# A nanobody against a bacterial acylphosphatase, mutation by mutation

A phenylalanine in a loop is the most distinctive feature of this site. It offers a flat, greasy aromatic ring, with a threonine before it and a glycine then an arginine after it. Close by lie a glycine-rich loop and the end of a helix carrying an arginine and a lysine. A binder here has to satisfy both grease and positive charge.

The target is a bacterial acylphosphatase, a small enzyme that hydrolyses acyl phosphates. The binder is a nanobody, a single antibody domain that makes contact mainly through three loops, CDR1 to CDR3. Every structure and every verdict below is computed; nothing has been measured at the bench.

Target sequence: MERLAVRFTGLVQGVGFRMTAQAVAKDLRLTGWVRNEADGSVLMHVQGPPEVLARCLEQIPRKTFGRVDNAQSSPLPVERDETGFEIRH

Starting nanobody: QVQLVESGGGLVRTGGSLRLSCAASGSNIRILGHKWYRQAPGLQREWIATIKLDGETYYASSVEGRFTGSRENEETVYLYLNNLEPEDTAVYYCEVFVSRSSLNYWGQGTQVTVSS

The two are predicted to dock like this:
Amino acid sequence: MERLAVRFTGLVQGVGFRMTAQAVAKDLRLTGWVRNEADGSVLMHVQGPPEVLARCLEQIPRKTFGRVDNAQSSPLPVERDETGFEIRH
Amino acid sequence: QVQLVESGGGLVRTGGSLRLSCAASGSNIRILGHKWYRQAPGLQREWIATIKLDGETYYASSVEGRFTGSRENEETVYLYLNNLEPEDTAVYYCEVFVSRSSLNYWGQGTQVTVSS
């Protein structure tokens, strides 16, 4: 069980990106949230088994209507008792 | 608002080919890309292809190498189905995202039936 902060850059706002990320994460039974950032990036916190997290990060660029130019991840402490994957504002 | 029509389905023999089309229309719309899905009876809808606005295409492993997507223009894309097998029998759906409404739209689907 690991948790990542992932910052996506590219054509990622105004393209339904957060909805795509949520759908991918839910299909993989991952928990966390995704939010648009003021600088035009999208920030995602995502938690689950490391190999499933890797699949999530592979699938989002393939399924988005937009374009991911970069996805930079960094480790976070695991959140206890987190459920679901939500879109934040 | 937005109307989305899939077409090109039909009955074909194993090993055959079909071309599906997805045409979106509506006033004052901006389509950001197209996705293809399919749903066989009793199964969940399966993502099979993304055709991005810039022409890049991505495929599910179950269809990669056999299916090819292409973009005619902002509103219209095709999905070429080659080397069809009975397991490809499904209703094929197109999804678009419209930036101005921030909504997804789906067509009614087009039936593909592959006979042995």
């Amino acid at each position: 069980m690991e948790r990542l902060a992932v910052r996506f850059t590219g054509l990622v706002q105004g393209v339904g990106f957060r909805m795509t990320a949520q759908a991918v994460a839910k299909d993989l039974r991952l928990t966390g949230w995704v939010r648009n950032e003021a600088d035009g990036s999208v920030l995602m916190h995502v938690q689950g088994p490391p190999e499933v997290l890797a699949r999530c990060l592979e699938q989002i660029p393939r399924k988005t209507f937009g374009r991911v130019d970069n996805a930079q991840s960094s480790p976070l402490p695991v959140e206890r008792d987190e459920t679901g994957f939500e879109i934040r504002h | 608002q937005v109307q989305l029509v899939e077409s090109g389905g039909g009955l074909v023999r194993t090993g055959g080919s079909l071309r599906l089309s997805c045409a979106a229309s509506g006033s004052n719309i901006r389509i950001l890309g197209h996705k293809w899905y399919r749903q066989a009876p009793g199964l969940q809808r399966e993502w099979i292809a993304t055709i991005k606005l810039d022409g890049e295409t991505y495929y599910a492993s179950s269809v990669e190498g056999r299916f090819t997507g292409s973009r005619e223009n902002e509103e219209t894309v095709y999905l070429y189905l080659n080397n069809l097998e009975p397991e490809d029998t499904a209703v094929y759906y197109c999804e678009v995202f419209v930036s101005r409404s921030s909504l997804n739209y789906w067509g009614q689907g087009t039936q593909v039936t592959v006979s042995s």

Residues are counted sequentially along each chain, not by an antibody numbering scheme. The phenylalanine is the target's Phe65, the glycine-rich loop is Gly14-Val15-Gly16, and the helix end holds Arg62 and Lys63. In the starting model, the nanobody's Phe97 (CDR3) and Leu32 (CDR1) pack on the target's Val15, while Lys35, Thr50 and Lys52 hydrogen-bond to the target's backbone. Each variant is compared with the best design so far, called the parent.

## 1. Leu103 to Arg and Asn104 to Ser

Both mutations sit in CDR3. The variant is predicted to improve binding, and it becomes the parent, carrying Arg103 and Ser104 forward.

The contacts offer only a partial account. Neither Leu103 nor Arg103 holds a steady contact with the target. Asn104 only grazed the target's Met19 and Phe65, and Ser104 gives up even that. Meanwhile the nanobody's unchanged Phe97 gains packing on Gly14. Serine is smaller than asparagine, which may give the loop more freedom, but the two mutations can't be separated.

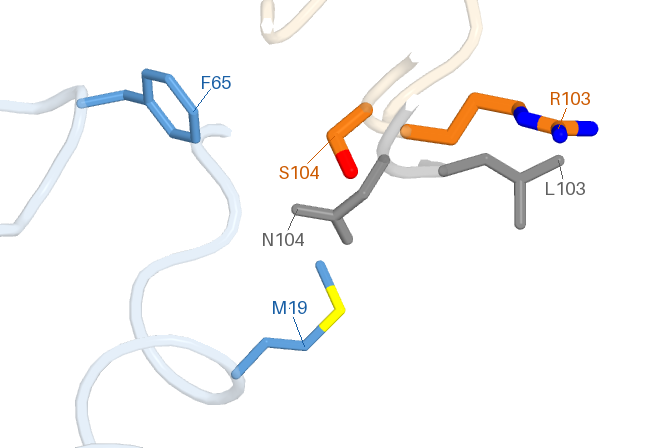
Leu103 to Arg and Asn104 to Ser near the target's Met19 and Phe65, with the old side chains in gray, the new ones in orange and the target's residues in blue. Throughout, dashed lines are the polar contacts of just the one model drawn; a bond that most other predictions lack is treated as absent in the text.

## 2. Lys52 to Glu and Tyr58 to Phe

Here both mutations are in CDR2. Predicted binding is sharply reduced, so the parent stays.

In the parent, the Lys52 side chain hydrogen-bonds to the backbone of the target's Pro61 and Gly66, and Tyr58 packs on Arg62. The variant has no settled placement on the target, so its new contacts can't be read. Glutamate reverses lysine's charge, a plausible source of trouble, though Phe58 also lacks tyrosine's hydroxyl and may share the blame.

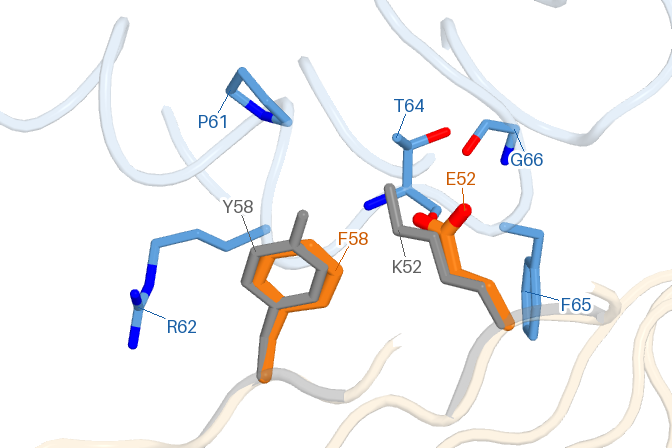
Lys52 to Glu and Tyr58 to Phe, beside the target's Pro61, Arg62 and Gly66.

## 3. Leu32 to Trp and Phe97 to Thr

This pair joins CDR1 to CDR3, and it falls far behind the parent in the prediction. Neither mutation is kept.

Leu32 packs on the target's Val15 in the parent, and Phe97 covers Gly14, Val15, Gly16 and Phe65. With both changed, the model loses its firm footing on the target. Threonine is smaller and more polar than phenylalanine, so it probably fills that greasy spot poorly; what the bulkier Trp32 contributes can't be told apart.

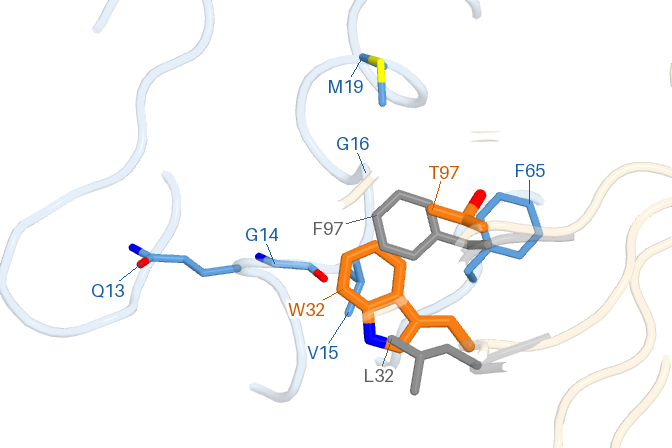
Leu32 to Trp and Phe97 to Thr, facing the target's Val15, Gly16 and Phe65.

## 4. Leu32 to Ile and Lys35 to Asn

Two CDR1 positions change, and the variant is predicted to be much the weaker binder. The parent holds.

Lys35 does double duty in the parent: its side chain hydrogen-bonds to the backbone of the target's Lys63 and also packs on Phe65. Asparagine is shorter and uncharged, so it may not manage both jobs. Isoleucine at position 32 is a milder swap, similar in size and greasiness to leucine, but its share of the loss is unknown because the modelled complex is no longer well defined.

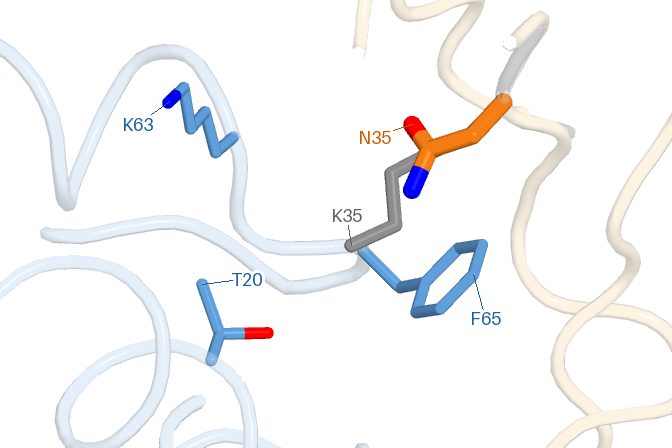
Lys35 to Asn, near the target's Thr20, Lys63 and Phe65.

## 5. Gly33 to Ala and Lys52 to Leu

One mutation is in CDR1, the other in CDR2. Together they are predicted to be very harmful, and neither goes forward.

Gly33 makes only light contact with the target's Phe65, whereas Lys52 hydrogen-bonds to the backbone of Pro61 and Gly66. Leucine has no polar group in its side chain and cannot replace those bonds. Ala33 adds just a methyl group, yet it can't be cleared, since the prediction finds no dependable arrangement for the pair.

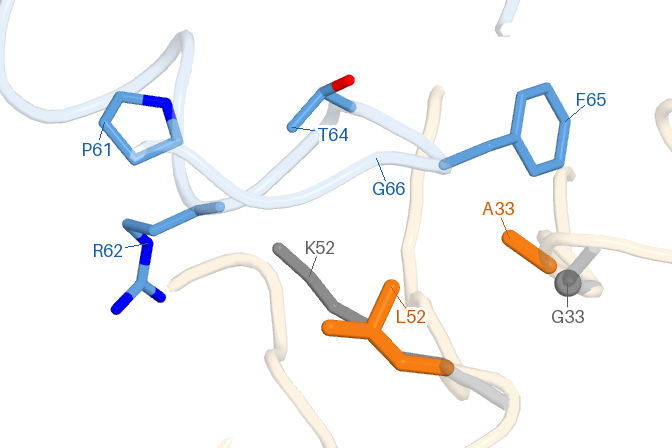
Gly33 to Ala and Lys52 to Leu, with the target's Pro61, Phe65 and Gly66.

## 6. Leu32 to Arg and Glu95 to Phe

CDR1 and CDR3 each take a mutation. This variant comes out behind in the prediction, and the parent remains in place.

This time the model does keep a readable interface. Leu32's packing on the target's Val15 gives way to glancing contact between Arg32 and Leu11, Gly14, Val15 and Phe65. At position 95, phenylalanine packs on the target's Phe65 just as glutamate did. The likelier weak point is therefore the charged arginine next to greasy Val15, although the loss of Glu95's charge could also matter.

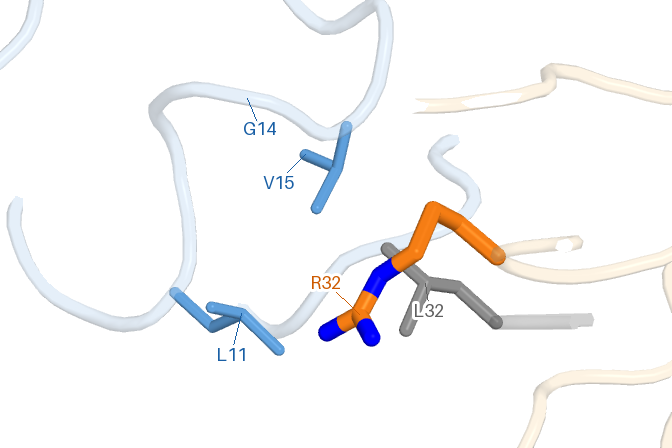
Leu32 to Arg, beside the target's Leu11, Gly14 and Val15.

## 7. Thr50 to Gln and Glu95 to Trp

The mutations fall in CDR2 and CDR3. Predicted binding drops heavily, and the parent is unchanged.

Thr50 is a small residue whose side chain hydrogen-bonds to the backbone of the target's Arg62. Glutamine can also hydrogen-bond, but it is longer and may not fit the same space. Glu95, which packs on Phe65, becomes a large aromatic residue. With no reliable pose to inspect, the damage can't be assigned to either one.

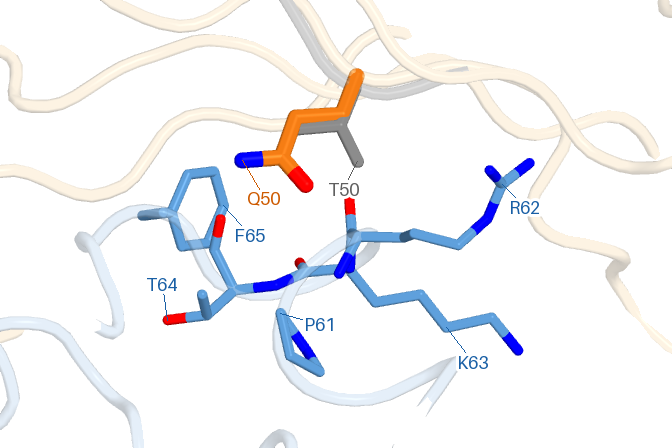
Thr50 to Gln, near the target's Arg62, Lys63 and Phe65.

## 8. Thr50 to Ser and Phe97 to His

Again CDR2 and CDR3 change together, and the prediction puts the variant far behind. Thr50 and Phe97 both stay.

Serine keeps threonine's hydroxyl and loses only a methyl group. Histidine keeps an aromatic ring but a smaller, more polar one, which may suit the parent's greasy contacts with the target's Val15 and Phe65 less well. The modelled binding position becomes uncertain, so this remains an inference, with Ser50 a possible contributor.

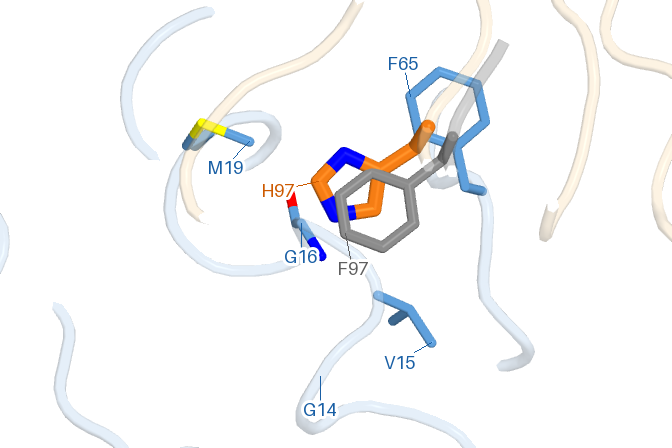
Phe97 to His, facing the target's Val15, Met19 and Phe65.

## 9. Lys52 to Trp and Phe97 to Leu

With these CDR2 and CDR3 mutations, the variant is predicted to bind far less well than the parent, which carries on.

Leu97 is still greasy but has no aromatic ring to set against the target's Val15 and Phe65. Trp52 is bulky and uncharged where lysine reached the backbone of Pro61 and Gly66. Either loss could be costly, and the model, unsure where the nanobody sits, does not say which counts more.

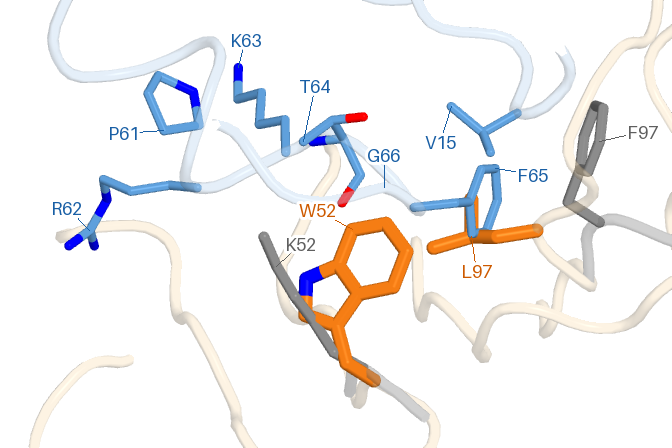
Lys52 to Trp and Phe97 to Leu, around the target's Val15, Pro61, Phe65 and Gly66.

## 10. Tyr59 to Leu and Glu95 to Ile

The pair spans CDR2 and CDR3 and is predicted to be strongly harmful. Both original residues are retained.

The contacts don't explain this one well. Tyr59 bonds to the target's Arg62 through its own backbone, which leucine also has, so the side-chain swap need not remove that bond directly. Ile95 trades a negative charge for a greasy side chain beside Phe65. All that can be said is that the pair leaves the complex without a trustworthy placement.

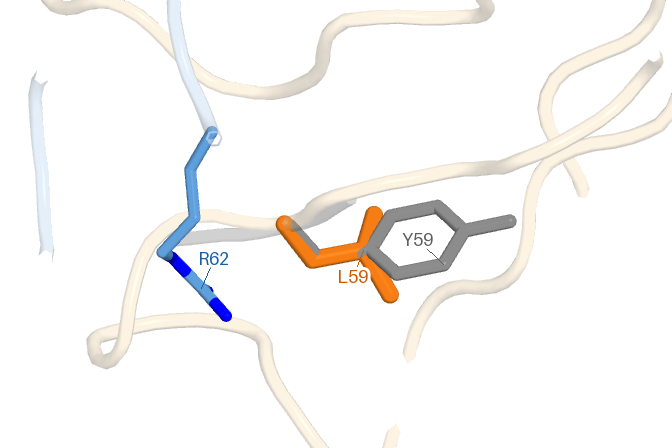
Tyr59 to Leu, beside the target's Arg62.

## 11. Thr50 to Ser and Lys52 to Met

Two CDR2 neighbors change, and predicted binding is again greatly reduced. The parent stands.

Both positions hydrogen-bond to the target's backbone in the parent, Thr50 at Arg62 and Lys52 at Pro61 and Gly66. Methionine is nearly as long as lysine but has no charge, which suggests that length alone is not enough at position 52. Ser50 is the gentler change, but its effect is not isolated, and no stable pose emerges.

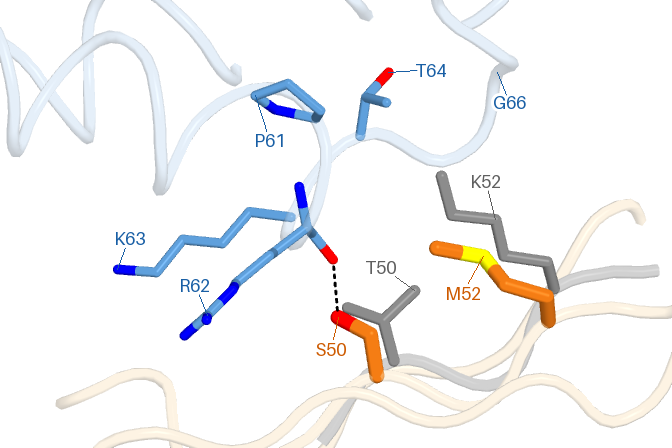
Thr50 to Ser and Lys52 to Met, near the target's Pro61, Arg62 and Gly66.

## 12. Leu53 to Ile and Tyr58 to Glu

Both mutations lie in CDR2. The variant comes out far ahead in the prediction and becomes the new parent, with Ile53 and Glu58 carried forward.

Leu53 had no steady contact, while Ile53 packs on the target's Val15 and Phe65 and pairs backbone to backbone with Phe65. Glu58 keeps Tyr58's packing on Arg62 and adds a salt bridge, as opposite charges would allow. Around them the interface shifts: Thr50's hydrogen bond moves from Arg62's backbone to Lys63's, Lys52 adds one to Thr64's, and Leu32 lets go of Val15. The two mutations share the credit.

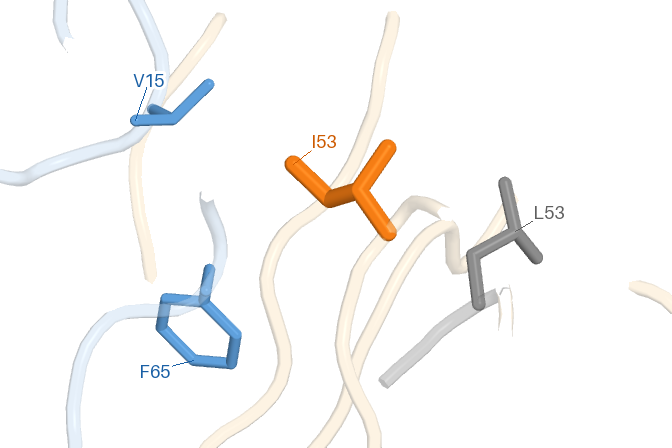
Leu53 to Ile, packed near the target's Val15 and Phe65.

## 13. Ile53 to Thr and Val96 to Asn

Now CDR2 and CDR3 change, and the variant is predicted to bind far worse. Ile53 and Val96 remain.

Thr53 keeps the backbone pairing with the target's Phe65, still packs on it, and even adds a side-chain hydrogen bond to its backbone. What it loses is the packing on Val15, perhaps because threonine is more polar than isoleucine. Val96 only brushed Phe65, and Asn96 has no steady contact. Phe97 gains packing on Gly14 and Gly16, which does not rescue the prediction.

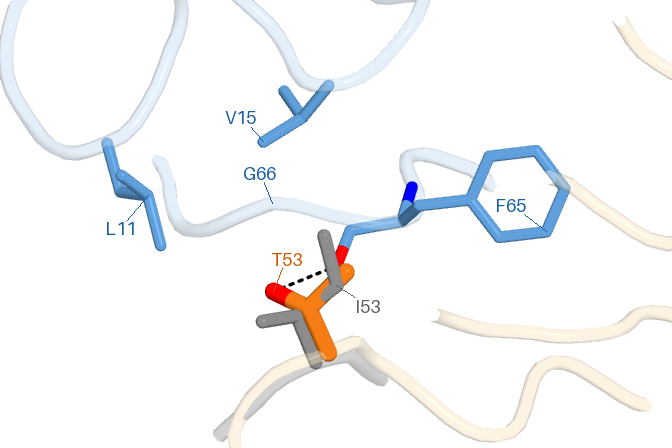
Ile53 to Thr, near the target's Val15, Phe65 and Gly66.

## 14. Glu58 to Arg and Ser104 to Thr

This variant, with one mutation in CDR2 and one in CDR3, is predicted to impair binding. The parent is kept.

Arg58 still packs on the target's Arg62, but the salt bridge is gone, and two positive charges now face each other, which likely costs binding. At position 104, serine and threonine both pack on Phe65, so that contact gives no sign of harm. Phe97 picks up Gly14 again without lifting the result.

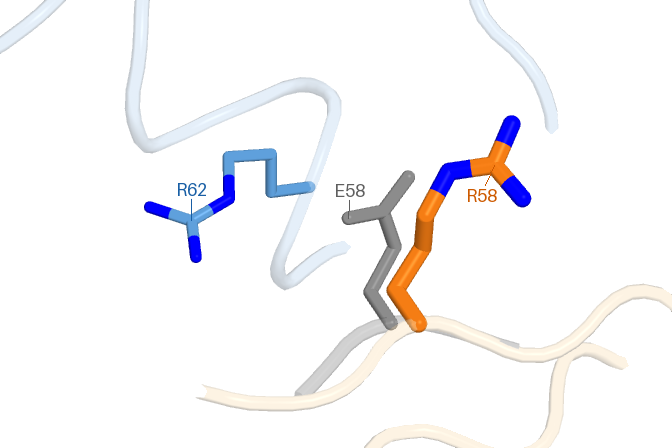
Glu58 to Arg, opposite the target's Arg62.

## 15. Lys52 to Gln and Phe97 to Tyr

CDR2 and CDR3 are altered once more, and the variant lands far behind the parent in the prediction. Lys52 and Phe97 stay put.

In the current parent, Lys52 hydrogen-bonds to the backbone of the target's Pro61, Thr64 and Gly66 and packs on Phe65. Glutamine is polar but shorter and uncharged. Tyrosine is phenylalanine plus a hydroxyl, a polar group that may sit badly against Val15 and Phe65. The model can't settle on a pose, so the two effects stay entangled.

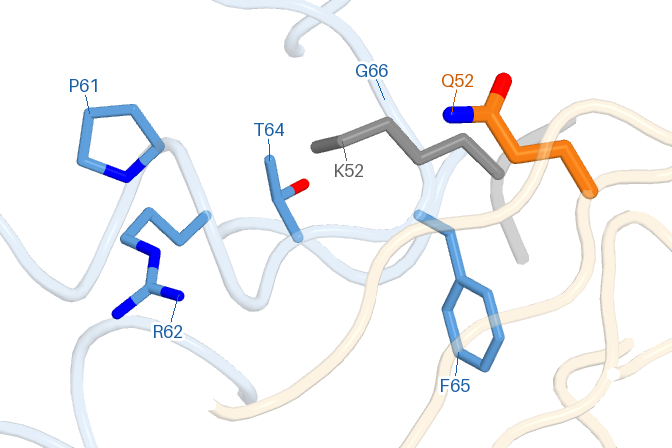
Lys52 to Gln, beside the target's Pro61, Thr64, Phe65 and Gly66.

## 16. Ser102 to Asn and Ser104 to Leu

Both mutations are in CDR3. Predicted binding is reduced, and both serines are retained.

On contacts alone this is surprising. Leu104 packs on the target's Met19 as well as Phe65, and Phe97 adds Gly14 and Gly16. Asn102 merely trades a light touch on Gly14 for one on Met19. Against these gains, Glu95 loses its packing on Phe65. The larger, greasier Leu104 may be what displaces it, but the contacts don't settle the matter.

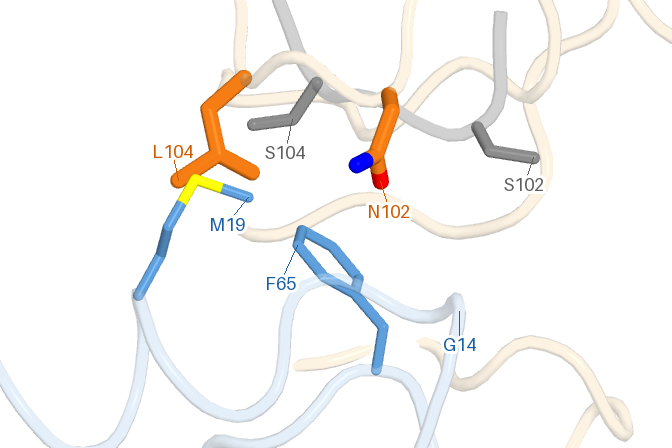
Ser102 to Asn and Ser104 to Leu, near the target's Gly14, Met19 and Phe65.

## 17. Lys35 to Trp and Thr50 to Glu

With mutations in CDR1 and CDR2, this variant is predicted to be severely weakened. The parent continues.

Lys35 now hydrogen-bonds to the target's Thr20 and to the backbone of Lys63, and it packs on Phe65. Tryptophan could offer grease but not lysine's charged end. Glu50 is larger than threonine, in a spot where Thr50 bonds to Lys63's backbone and packs on that residue. No credible complex remains to show which change does more harm.

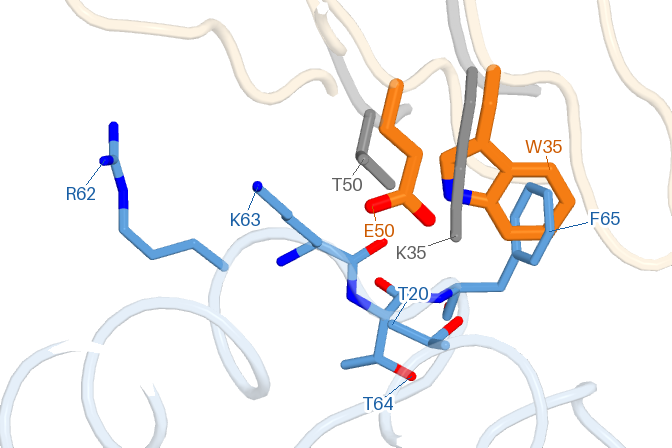
Lys35 to Trp and Thr50 to Glu, around the target's Thr20, Lys63 and Phe65.

## 18. Gly33 to Ser and Asp54 to Leu

The mutations sit in CDR1 and CDR2, and the variant is predicted to be far inferior to the parent. Neither is adopted.

Asp54 forms a salt bridge with the target's Arg67. Leucine carries no charge, so that bridge cannot survive, which is the most likely reason for the drop. Gly33 only skims Phe65, but Ser33 adds bulk there and can't be ruled out, as the predicted pose is no longer dependable.

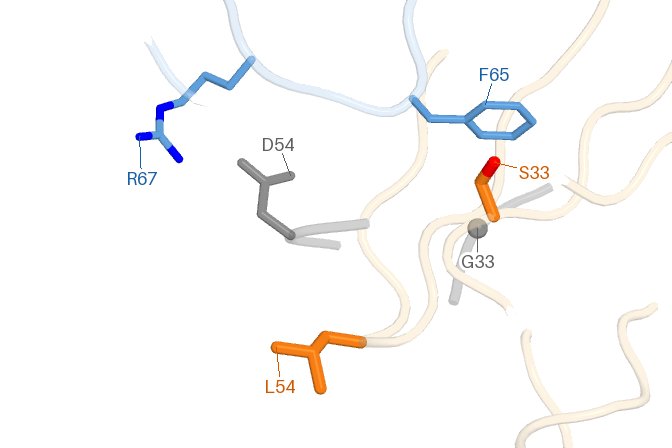
Gly33 to Ser and Asp54 to Leu, near the target's Phe65 and Arg67.

## The best design

The overall best is the parent from the Leu53 to Ile and Tyr58 to Glu variant. It differs from the start by Ile53, Glu58, Arg103 and Ser104, and it is predicted to bind far better than the starting nanobody, with moderate confidence in the modelled interface.

Final nanobody: QVQLVESGGGLVRTGGSLRLSCAASGSNIRILGHKWYRQAPGLQREWIATIKIDGETEYASSVEGRFTGSRENEETVYLYLNNLEPEDTAVYYCEVFVSRSSRSYWGQGTQVTVSS

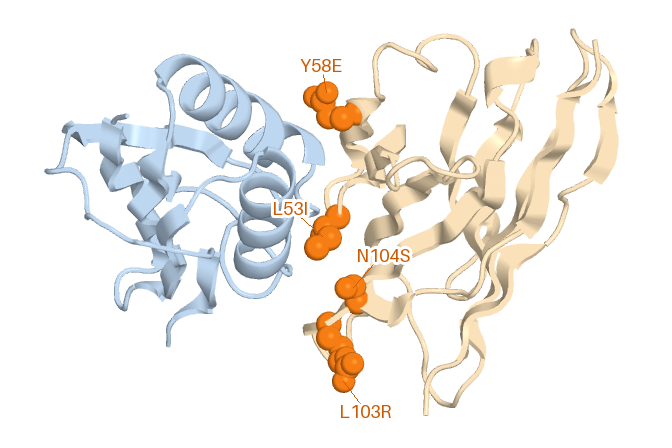
The whole final complex, with the target in pale blue, the nanobody in pale orange and the side chains that differ from the start shown as orange spheres.

## What this target wants from a binder

The predictions favor a CDR2 that does most of the work. At position 52 they favor lysine, whose long, charged side chain reaches the backbone around Phe65; glutamate, leucine, tryptophan, methionine and glutamine all appear in variants that fall far behind, though always with a second mutation. Position 50 seems to want threonine itself: serine, glutamine and glutamate fare badly, also in pairs. Position 53 favors a greasy, branched isoleucine against Val15 and Phe65.

Charge should answer charge. An acid at position 58 suits the target's Arg62, and arginine there looks unfavorable. Asp54 appears to play the same part for Arg67, on the evidence of a single paired variant.

From CDR1, Lys35 is favored for combining hydrogen bonds with packing on Phe65. Leu32's packing on Val15 looks less essential, since the best design does without it. In CDR3, position 97 favors phenylalanine, both aromatic and nonpolar; threonine, histidine, leucine and tyrosine each lack at least one of those qualities, and every variant carrying them drops far back. Glu95 is best left alone, though the contacts don't show why, and a small serine at position 104 is preferred to leucine.

The predictions advise against putting positive charge opposite Arg62, removing the charged partners of the target's arginines, or counting contacts as proof of progress: some variants gain packing and still lose ground. Because every variant changes two residues at once, testing these mutations singly would be the natural next step.